Biochemist: What are the two sequences?

Structural biologist: The target is a peptidase M41 domain-containing protein from Actinomycetes, possibly just one domain of it: MTDRIRACAEHEAGHAVVARALGYHVHTIHVGQDGSGYTAWDYSRAPHDHRAAITAAGDVAARTLGTTPYLDLACDDLARFEADHGLEALWSANRLAERLLTLHKTAVFRLASRLTEHRTLTFP

The starting binder is a nanobody: EVQLVESGGGLVQAGGSLRLSCVASGITFGNGLVAWYRQPPGNERDWVATIYGTKLYYADSVKGRFTVSRDNAKNTLYLQMNSLEPEDTATYYCWDYRYDIWGQGTLVTVSS

This is the structural model for those sequences.
């Protein structure tokens, strides 16, 4: 239970941190009791390569920078990625996300801790 | 320990065929996303084909000539390459999305 919530918090923090690193405002981050979650940001203002990297960032954060063992997290990001970008972009999007998450890993851990405790964060 | 091992590469004349294999150990491919990429000499790594569940995806340059498949009983991903052209010369890599790992590759050389 706790491990799944922390893993989801790291996943959603990944989206948020990469979006901010690319210059976009993050409005809300949410992590549910069942390990579901979302990160709301201004995706309509972003070019496709930025959208792809931000979409990929959740799974990348959970796998590579997470403090808990990787869990089989939701496939919704992958289905959305397929629909919006095509799977041919998946490798390059993962690499950009990983680079930005490595540069900002302290922010990922800090944000994930806040999400684990508060479940919903809103930013004016 | 988690590992992907590609095999089946070699030298083949244009118009020929090869079948590449990628065997996973330490993980199970299952119905997850697994892909073939290739790196031509002196160039960047290019996407070739993906299998995700029962869905099959191909780069335009290989459509109709290459077929990706998976045998879950053998935990093996395949790439059947037909009508090979010199432009298909590359090191071919298997990539598992969930674990973000790939093997060391297998060299395919297509001669004129």
């Amino acid at each position: 239970m706790t491990d799944r919530i922390r893993a989801c918090a790291e996943h959603e923090a990944g989206h948020a941190v990469v979006a901010r690193a690319l210059g976009y405002h993050v409005h809300t981050i949410h992590v549910g009791q069942d390990g579901s979650g979302y990160t709301a940001w201004d995706y309509s203002r972003a070019p496709h390569d930025h959208r792809a990297a931000i979409t990929a960032a959740g799974d990348v954060a959970a796998r590579t920078l997470g403090t808990t063992p990787y869990l089989d997290l939701a496939c919704d990001d992958l289905a959305r990625f397929e629909a919006d970008h095509g799977l041919e972009a998946l490798w390059s999007a993962n690499r950009l996300a990983e680079r930005l998450l490595t540069l900002h890993k302290t922010a990922v851990f800090r944000l994930a801790s806040r999400l684990t405790e508060h479940r919903t964060l809103t930013f004016p | 320990e988690v590992q992907l091992v590609e095999s089946g590469g070699g030298l083949v004349q244009a118009g020929g065929s090869l079948r590449l294999s990628c065997v996973a150990s330490g993980i199970t491919f299952g119905n997850g996303l697994v892909a073939w990429y290739r790196q031509p000499p002196g160039n960047e790594r290019d996407w070739v084909a993906t299998i995700y569940g029962t869905k099959l995806y191909y780069a335009d340059s290989v459509k109709g000539r290459f077929t990706v498949s998976r045998d879950n009983a053998k935990n093996t991903l395949y790439l059947q390459m037909n009508s090979l052209e010199p432009e298909d010369t590359a090191t071919y890599y298997c990539w598992d999305y969930r674990y973000d790992i790939w093997g060391q590759g297998t060299l395919v050389t297509v001669s004129s």

Numbering is sequential along each chain, not by an antibody scheme.

Biochemist: And the site?

Structural biologist: The target's helices supply Leu78, Ala79, Leu87, Leu90 and Trp91, alongside polar Asp59, Arg63, Glu82, Glu88, Asn94, Arg95 and Glu98. Tyr70 and Asp72 sit in a loop. The starting nanobody has no reliable placement on it. All structures and outcomes here are computed by a model, not measured.

Biochemist: The first round is Tyr99→Arg/Asp100→Asn, in CDR3. What happens?

Structural biologist: Predicted binding is about the same, so the start remains the running best. The variant does find a pose, with Asn100 against target Arg63 and Arg99 grazing target Leu71, but this brings no clear gain.

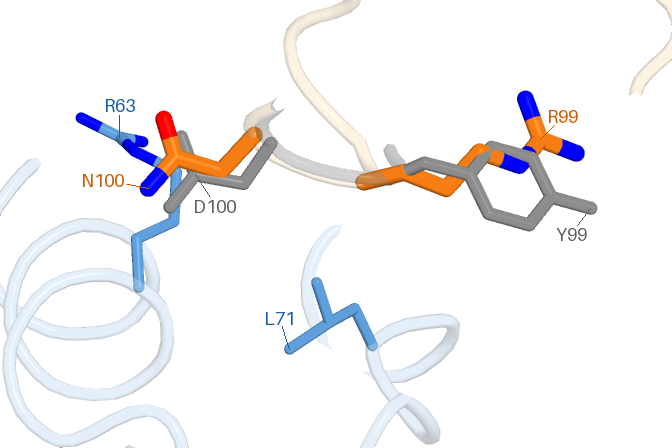
Tyr99→Arg/Asp100→Asn near target Arg63 and Leu71, with the old binder laid onto the new pose, old side chains gray, new ones orange and target residues blue. Only one of the repeated predictions is pictured each time, with dashes for its possible hydrogen bonds; the text counts only contacts that most of the models share.

Biochemist: What about Leu33→Phe/Asp100→Glu, in CDR1 and CDR3?

Structural biologist: The pair is expected to hurt. The placement stays uncertain, and neither substitution can be blamed alone.

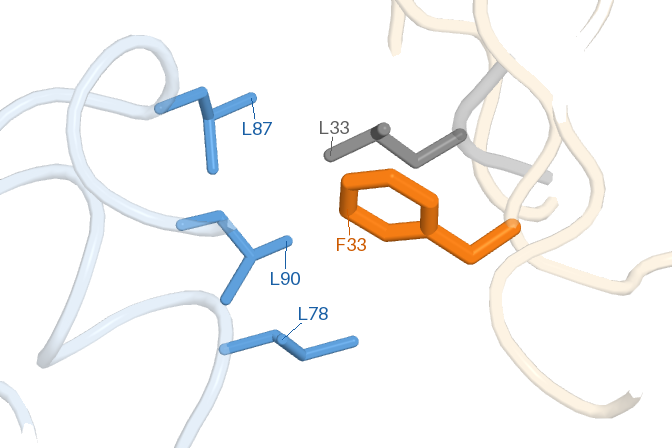
Leu33→Phe with target Leu78, Leu87 and Leu90.

Biochemist: And Asp100→Asn by itself?

Structural biologist: Predicted binding is essentially unchanged. Removing this negative charge does not settle the nanobody into a pose.

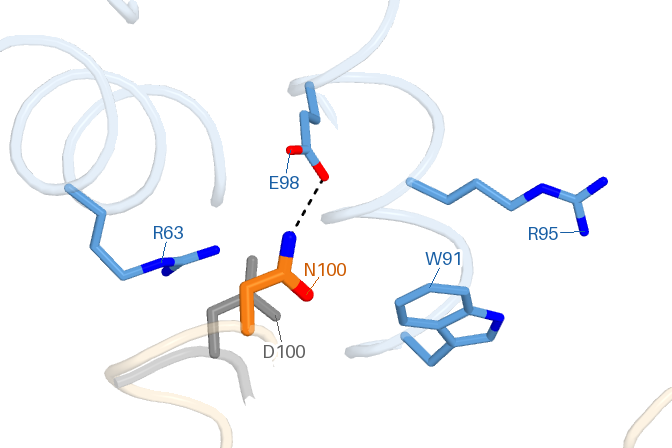
Asp100→Asn with target Arg63, Trp91, Arg95 and Glu98.

Biochemist: Tyr97→Pro, also in CDR3?

Structural biologist: That is predicted to bind worse. There are no dependable contacts to explain it, though proline both removes the aromatic ring and restricts the backbone.

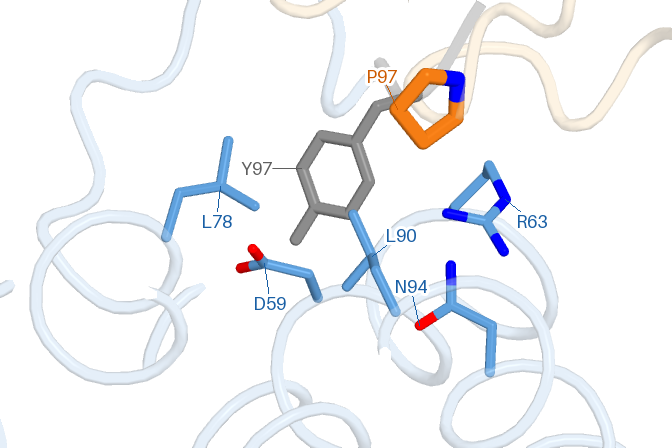
Tyr97→Pro with target Asp59, Arg63, Leu78, Leu90 and Asn94.

Biochemist: How does Leu33→Asn fare?

Structural biologist: It is less likely to bind, by the model. With no clear pose, I can only suspect that a polar amide is a poor substitute for a hydrophobic side chain here.

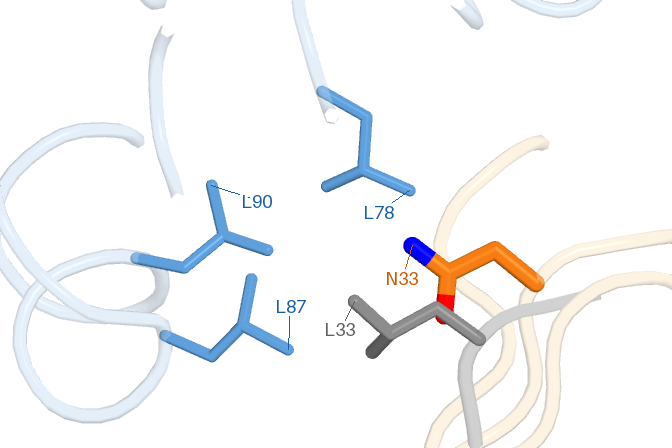
Leu33→Asn with target Leu78, Leu87 and Leu90.

Biochemist: Arg98→Pro, in CDR3?

Structural biologist: Predicted binding is weaker, and the start is still the running best. Losing the charge or stiffening the loop could matter, but the pose is too uncertain to tell.

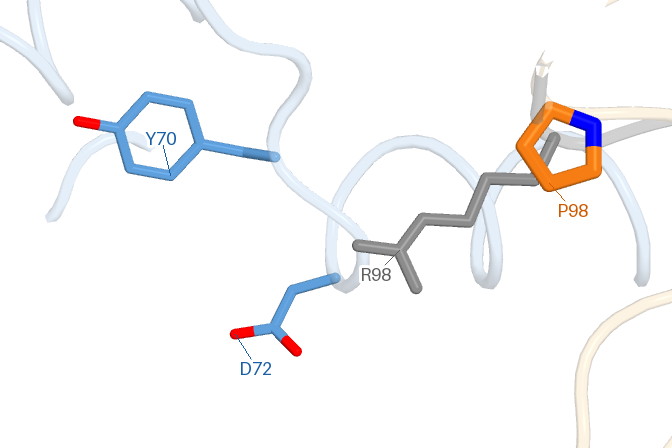
Arg98→Pro with target Tyr70 and Asp72.

Biochemist: What does Tyr52→Trp/Tyr57→Phe do in CDR2?

Structural biologist: It is predicted to bind better and becomes the running best. A defined pose appears, with Trp52 against target Leu78, Ala79 and Glu82, and Phe57 against target Glu82 and Leu87. A larger ring and a ring without a hydroxyl plausibly suit this mostly nonpolar surface, though this round cannot separate their contributions.

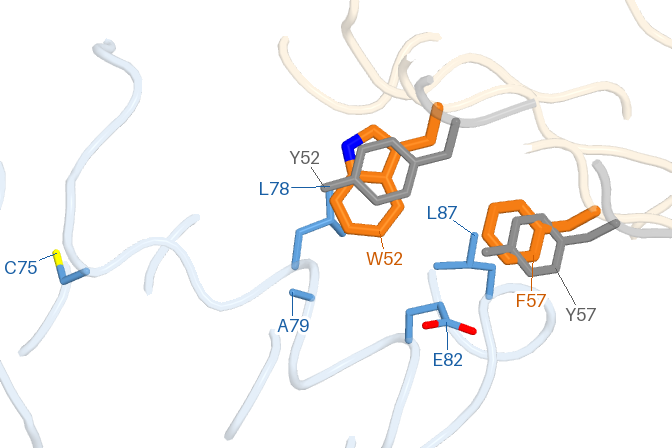
Tyr52→Trp/Tyr57→Phe with target Cys75, Leu78, Ala79, Glu82 and Leu87.

Biochemist: And Leu33→Phe alone, on that design?

Structural biologist: It is expected to help, and is carried forward. Phe33 meets target Leu78, Leu87 and Leu90, just as Leu33 does, but its broader ring probably fills the space more fully. Elsewhere, binder Trp47 gains contact with target Leu87, while Trp52 loses target Glu82 and Arg98 loses target Tyr70. The earlier trial of Phe33 includes Glu100 and lacks the new CDR2, so context may explain the difference.

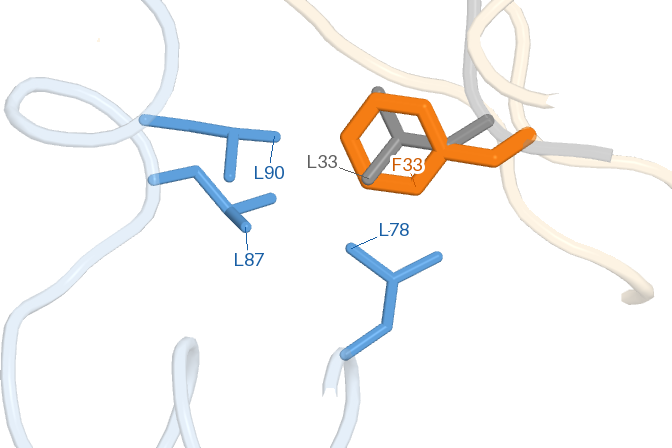
Leu33→Phe with target Leu78, Leu87 and Leu90.

Biochemist: What if the hydroxyl returns, with Phe57→Tyr?

Structural biologist: Predicted binding is far weaker. Phe57 rests against target Glu82 and Leu87, whereas the tyrosine variant has no reliable pose. The hydroxyl may be hard to accommodate there, which suggests Phe57 contributes to the CDR2 gain.

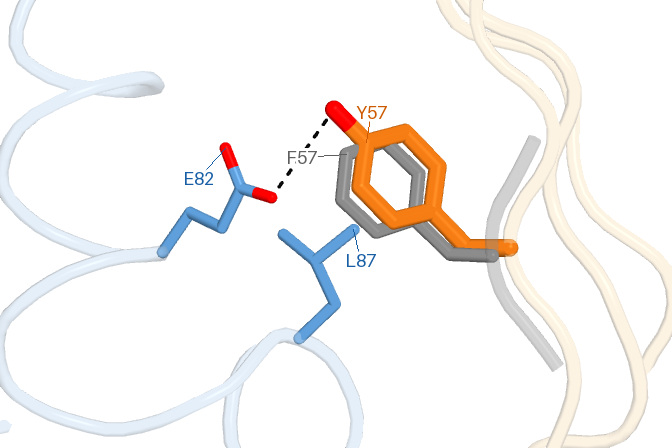
Phe57→Tyr with target Glu82 and Leu87.

Biochemist: Tyr97→Met?

Structural biologist: The model makes that much less likely to bind. Tyr97 hydrogen-bonds to target Asp59 and Arg63 and lies against both, as well as target Leu78 and Leu90. With methionine the placement becomes uncertain, perhaps because it offers neither a rigid ring nor a hydroxyl.

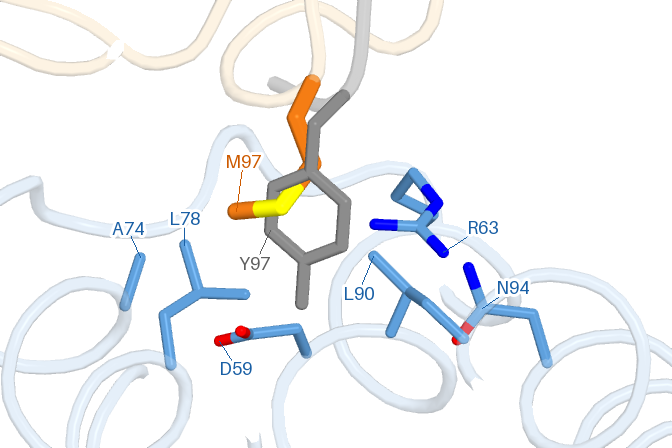
Tyr97→Met with target Asp59, Arg63, Ala74, Leu78, Leu90 and Asn94.

Biochemist: And a charge there, Tyr97→Lys?

Structural biologist: That is expected to be a weaker binder. Lys97 forms a salt bridge with target Asp59 and still touches target Leu78, but it puts a positive charge near target Arg63 and gives up Leu90. Binder Trp95 also loses target Trp91. The salt bridge apparently cannot repay those costs.

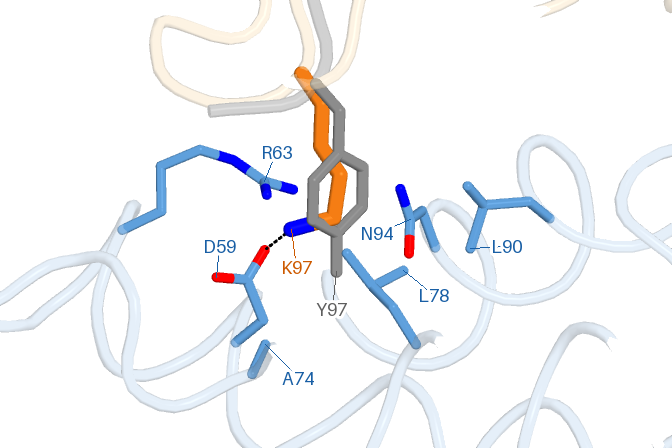
Tyr97→Lys with target Asp59, Arg63, Ala74, Leu78, Leu90 and Asn94.

Biochemist: What does Asp100→Asn do in the current running best?

Structural biologist: Here predicted binding is stronger, and the substitution stays. Asp100 has a salt bridge with target Arg63 but also sits near negatively charged target Glu98. Neutral Asn100 only brushes those residues and target Trp91. Relieving the repulsion seems worth more than the salt bridge. In the starting design, there may be no settled interface for that relief to improve.

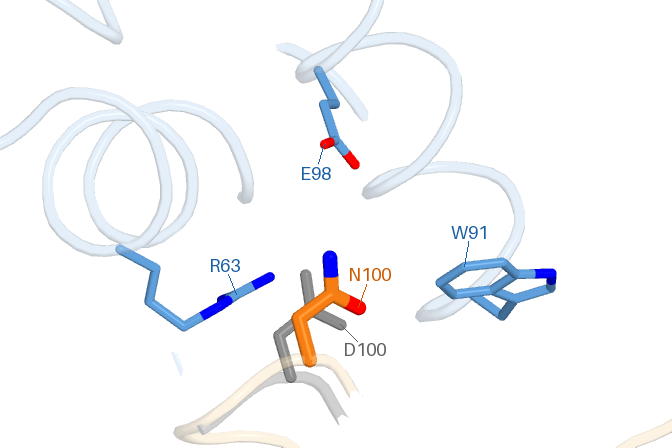
Asp100→Asn with target Arg63, Trp91 and Glu98.

Biochemist: Phe33→Ile/Tyr97→Phe?

Structural biologist: The pair is predicted to bind far worse, with no dependable pose. It removes the ring at 33 from the target's leucines, and the hydroxyl at 97 that presumably bonds to target Asp59. Either loss, or both, could be responsible.

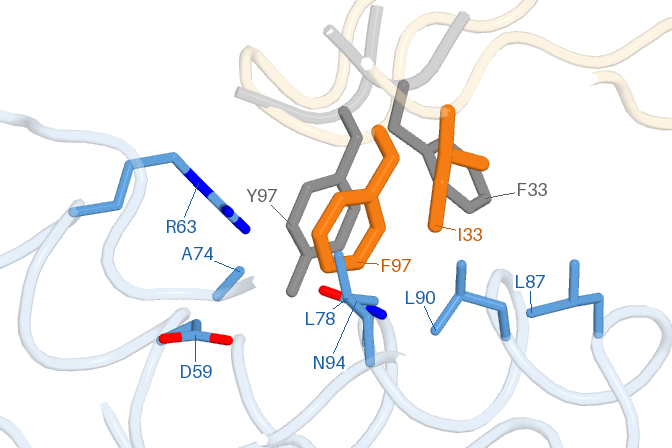
Phe33→Ile/Tyr97→Phe with target Asp59, Arg63, Ala74, Leu78, Leu87, Leu90 and Asn94.

Biochemist: Phe57→Tyr/Asn100→Leu?

Structural biologist: That is expected to hurt badly. Yet Tyr57 keeps the contacts with target Glu82 and Leu87, Leu100 leans on target Arg63, and binder Arg98 gains a backbone hydrogen bond with that arginine. These contacts do not explain the drop. It agrees with the earlier Tyr57 result, but leaves Leu100's own effect unknown.

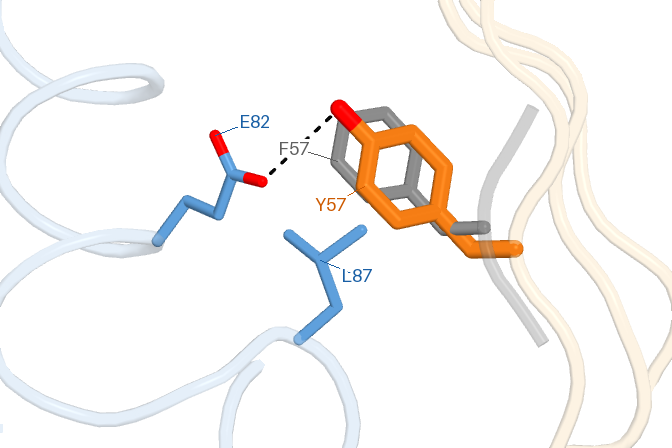
Phe57→Tyr with target Glu82 and Leu87.

Biochemist: What about swapping neighbors, Tyr97→Arg/Arg98→Tyr?

Structural biologist: Predicted binding is much weaker, and no clear pose survives. Arg98 only skims target Arg63, Pro69 and Leu71, while Tyr97 is extensively engaged. I suspect losing that tyrosine and placing a positive charge near target Arg63 matter most, but the substitutions are not separated.

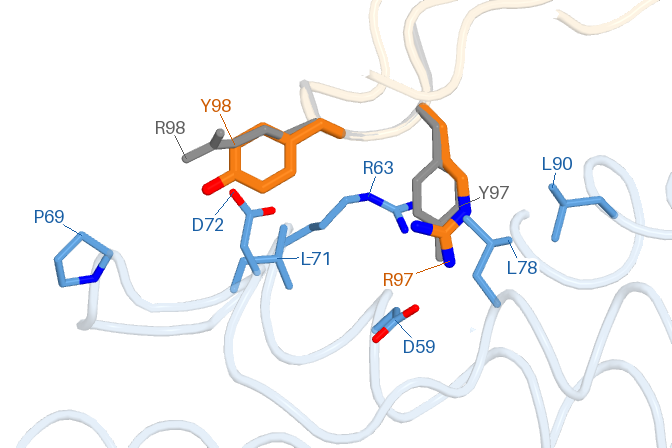
Tyr97→Arg/Arg98→Tyr, laid onto the earlier design's pose, with target Asp59, Arg63, Pro69, Leu71, Asp72, Leu78 and Leu90.

Biochemist: And Gly32→Lys, in CDR1?

Structural biologist: This is expected to be a stronger binder and becomes the running best. Gly32 makes no consistent contact, whereas Lys32 reaches target Asp72 to form a salt bridge, and binder Arg98 regains target Tyr70. The lysine probably helps by adding a charge pair without displacing a contacting side chain.

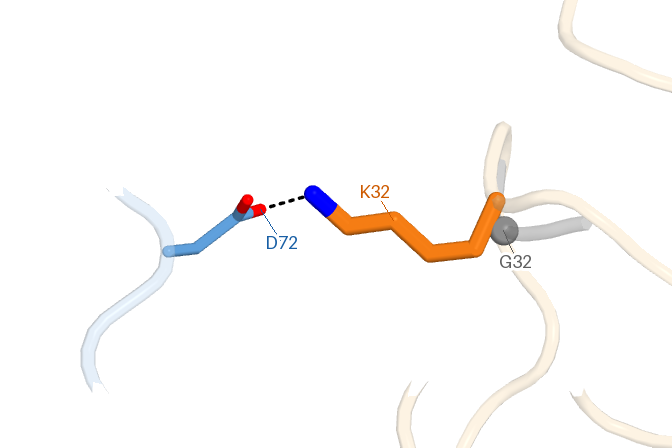
Gly32→Lys with target Asp72.

Biochemist: Which design comes out best overall?

Structural biologist: That one, carrying Gly32→Lys/Leu33→Phe/Tyr52→Trp/Tyr57→Phe/Asp100→Asn. It is predicted to bind far better than the start, although the modelled interface is only moderately certain.

Its sequence is: EVQLVESGGGLVQAGGSLRLSCVASGITFGNKFVAWYRQPPGNERDWVATIWGTKLFYADSVKGRFTVSRDNAKNTLYLQMNSLEPEDTATYYCWDYRYNIWGQGTLVTVSS

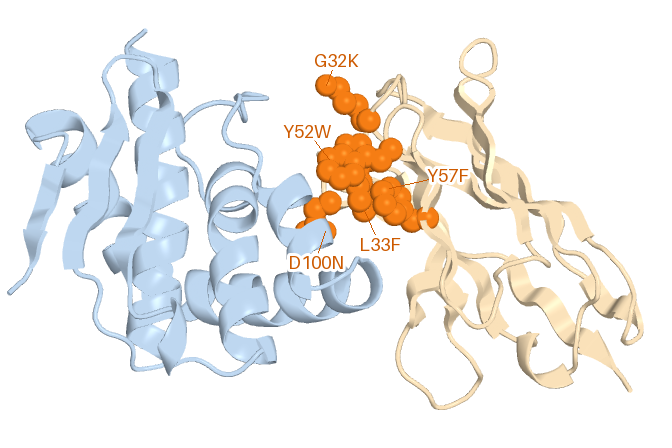
The whole final complex, with the target pale blue, the binder pale orange and side chains that differ from the start as orange spheres.

Biochemist: So what does this target want from a binder?

Structural biologist: The predictions favor aromatic side chains over its hydrophobic patch: Phe33 on target Leu78, Leu87 and Leu90, Trp52 on target Leu78 and Ala79, and Phe57 on target Glu82 and Leu87. At binder position 97 they favor tyrosine, which covers the leucines, hydrogen-bonds to target Asp59 and makes a backbone hydrogen bond with target Arg63. Around this core, they favor a positive Lys32 for target Asp72 and a neutral Asn100 near target Arg63 and Glu98.

Other binder residues contribute contacts but are untested by substitution. Tyr37, Trp95 and Trp102 meet target Trp91, Trp47 and Thr50 meet target Leu87, and Glu44 pairs with target Arg95.

The predictions argue against a hydroxyl at binder position 57, asparagine at 33, proline at 97 or 98, and trading Tyr97 for a flexible or positive side chain. They favor a salt bridge where it adds a contact, but not where it brings like charges together.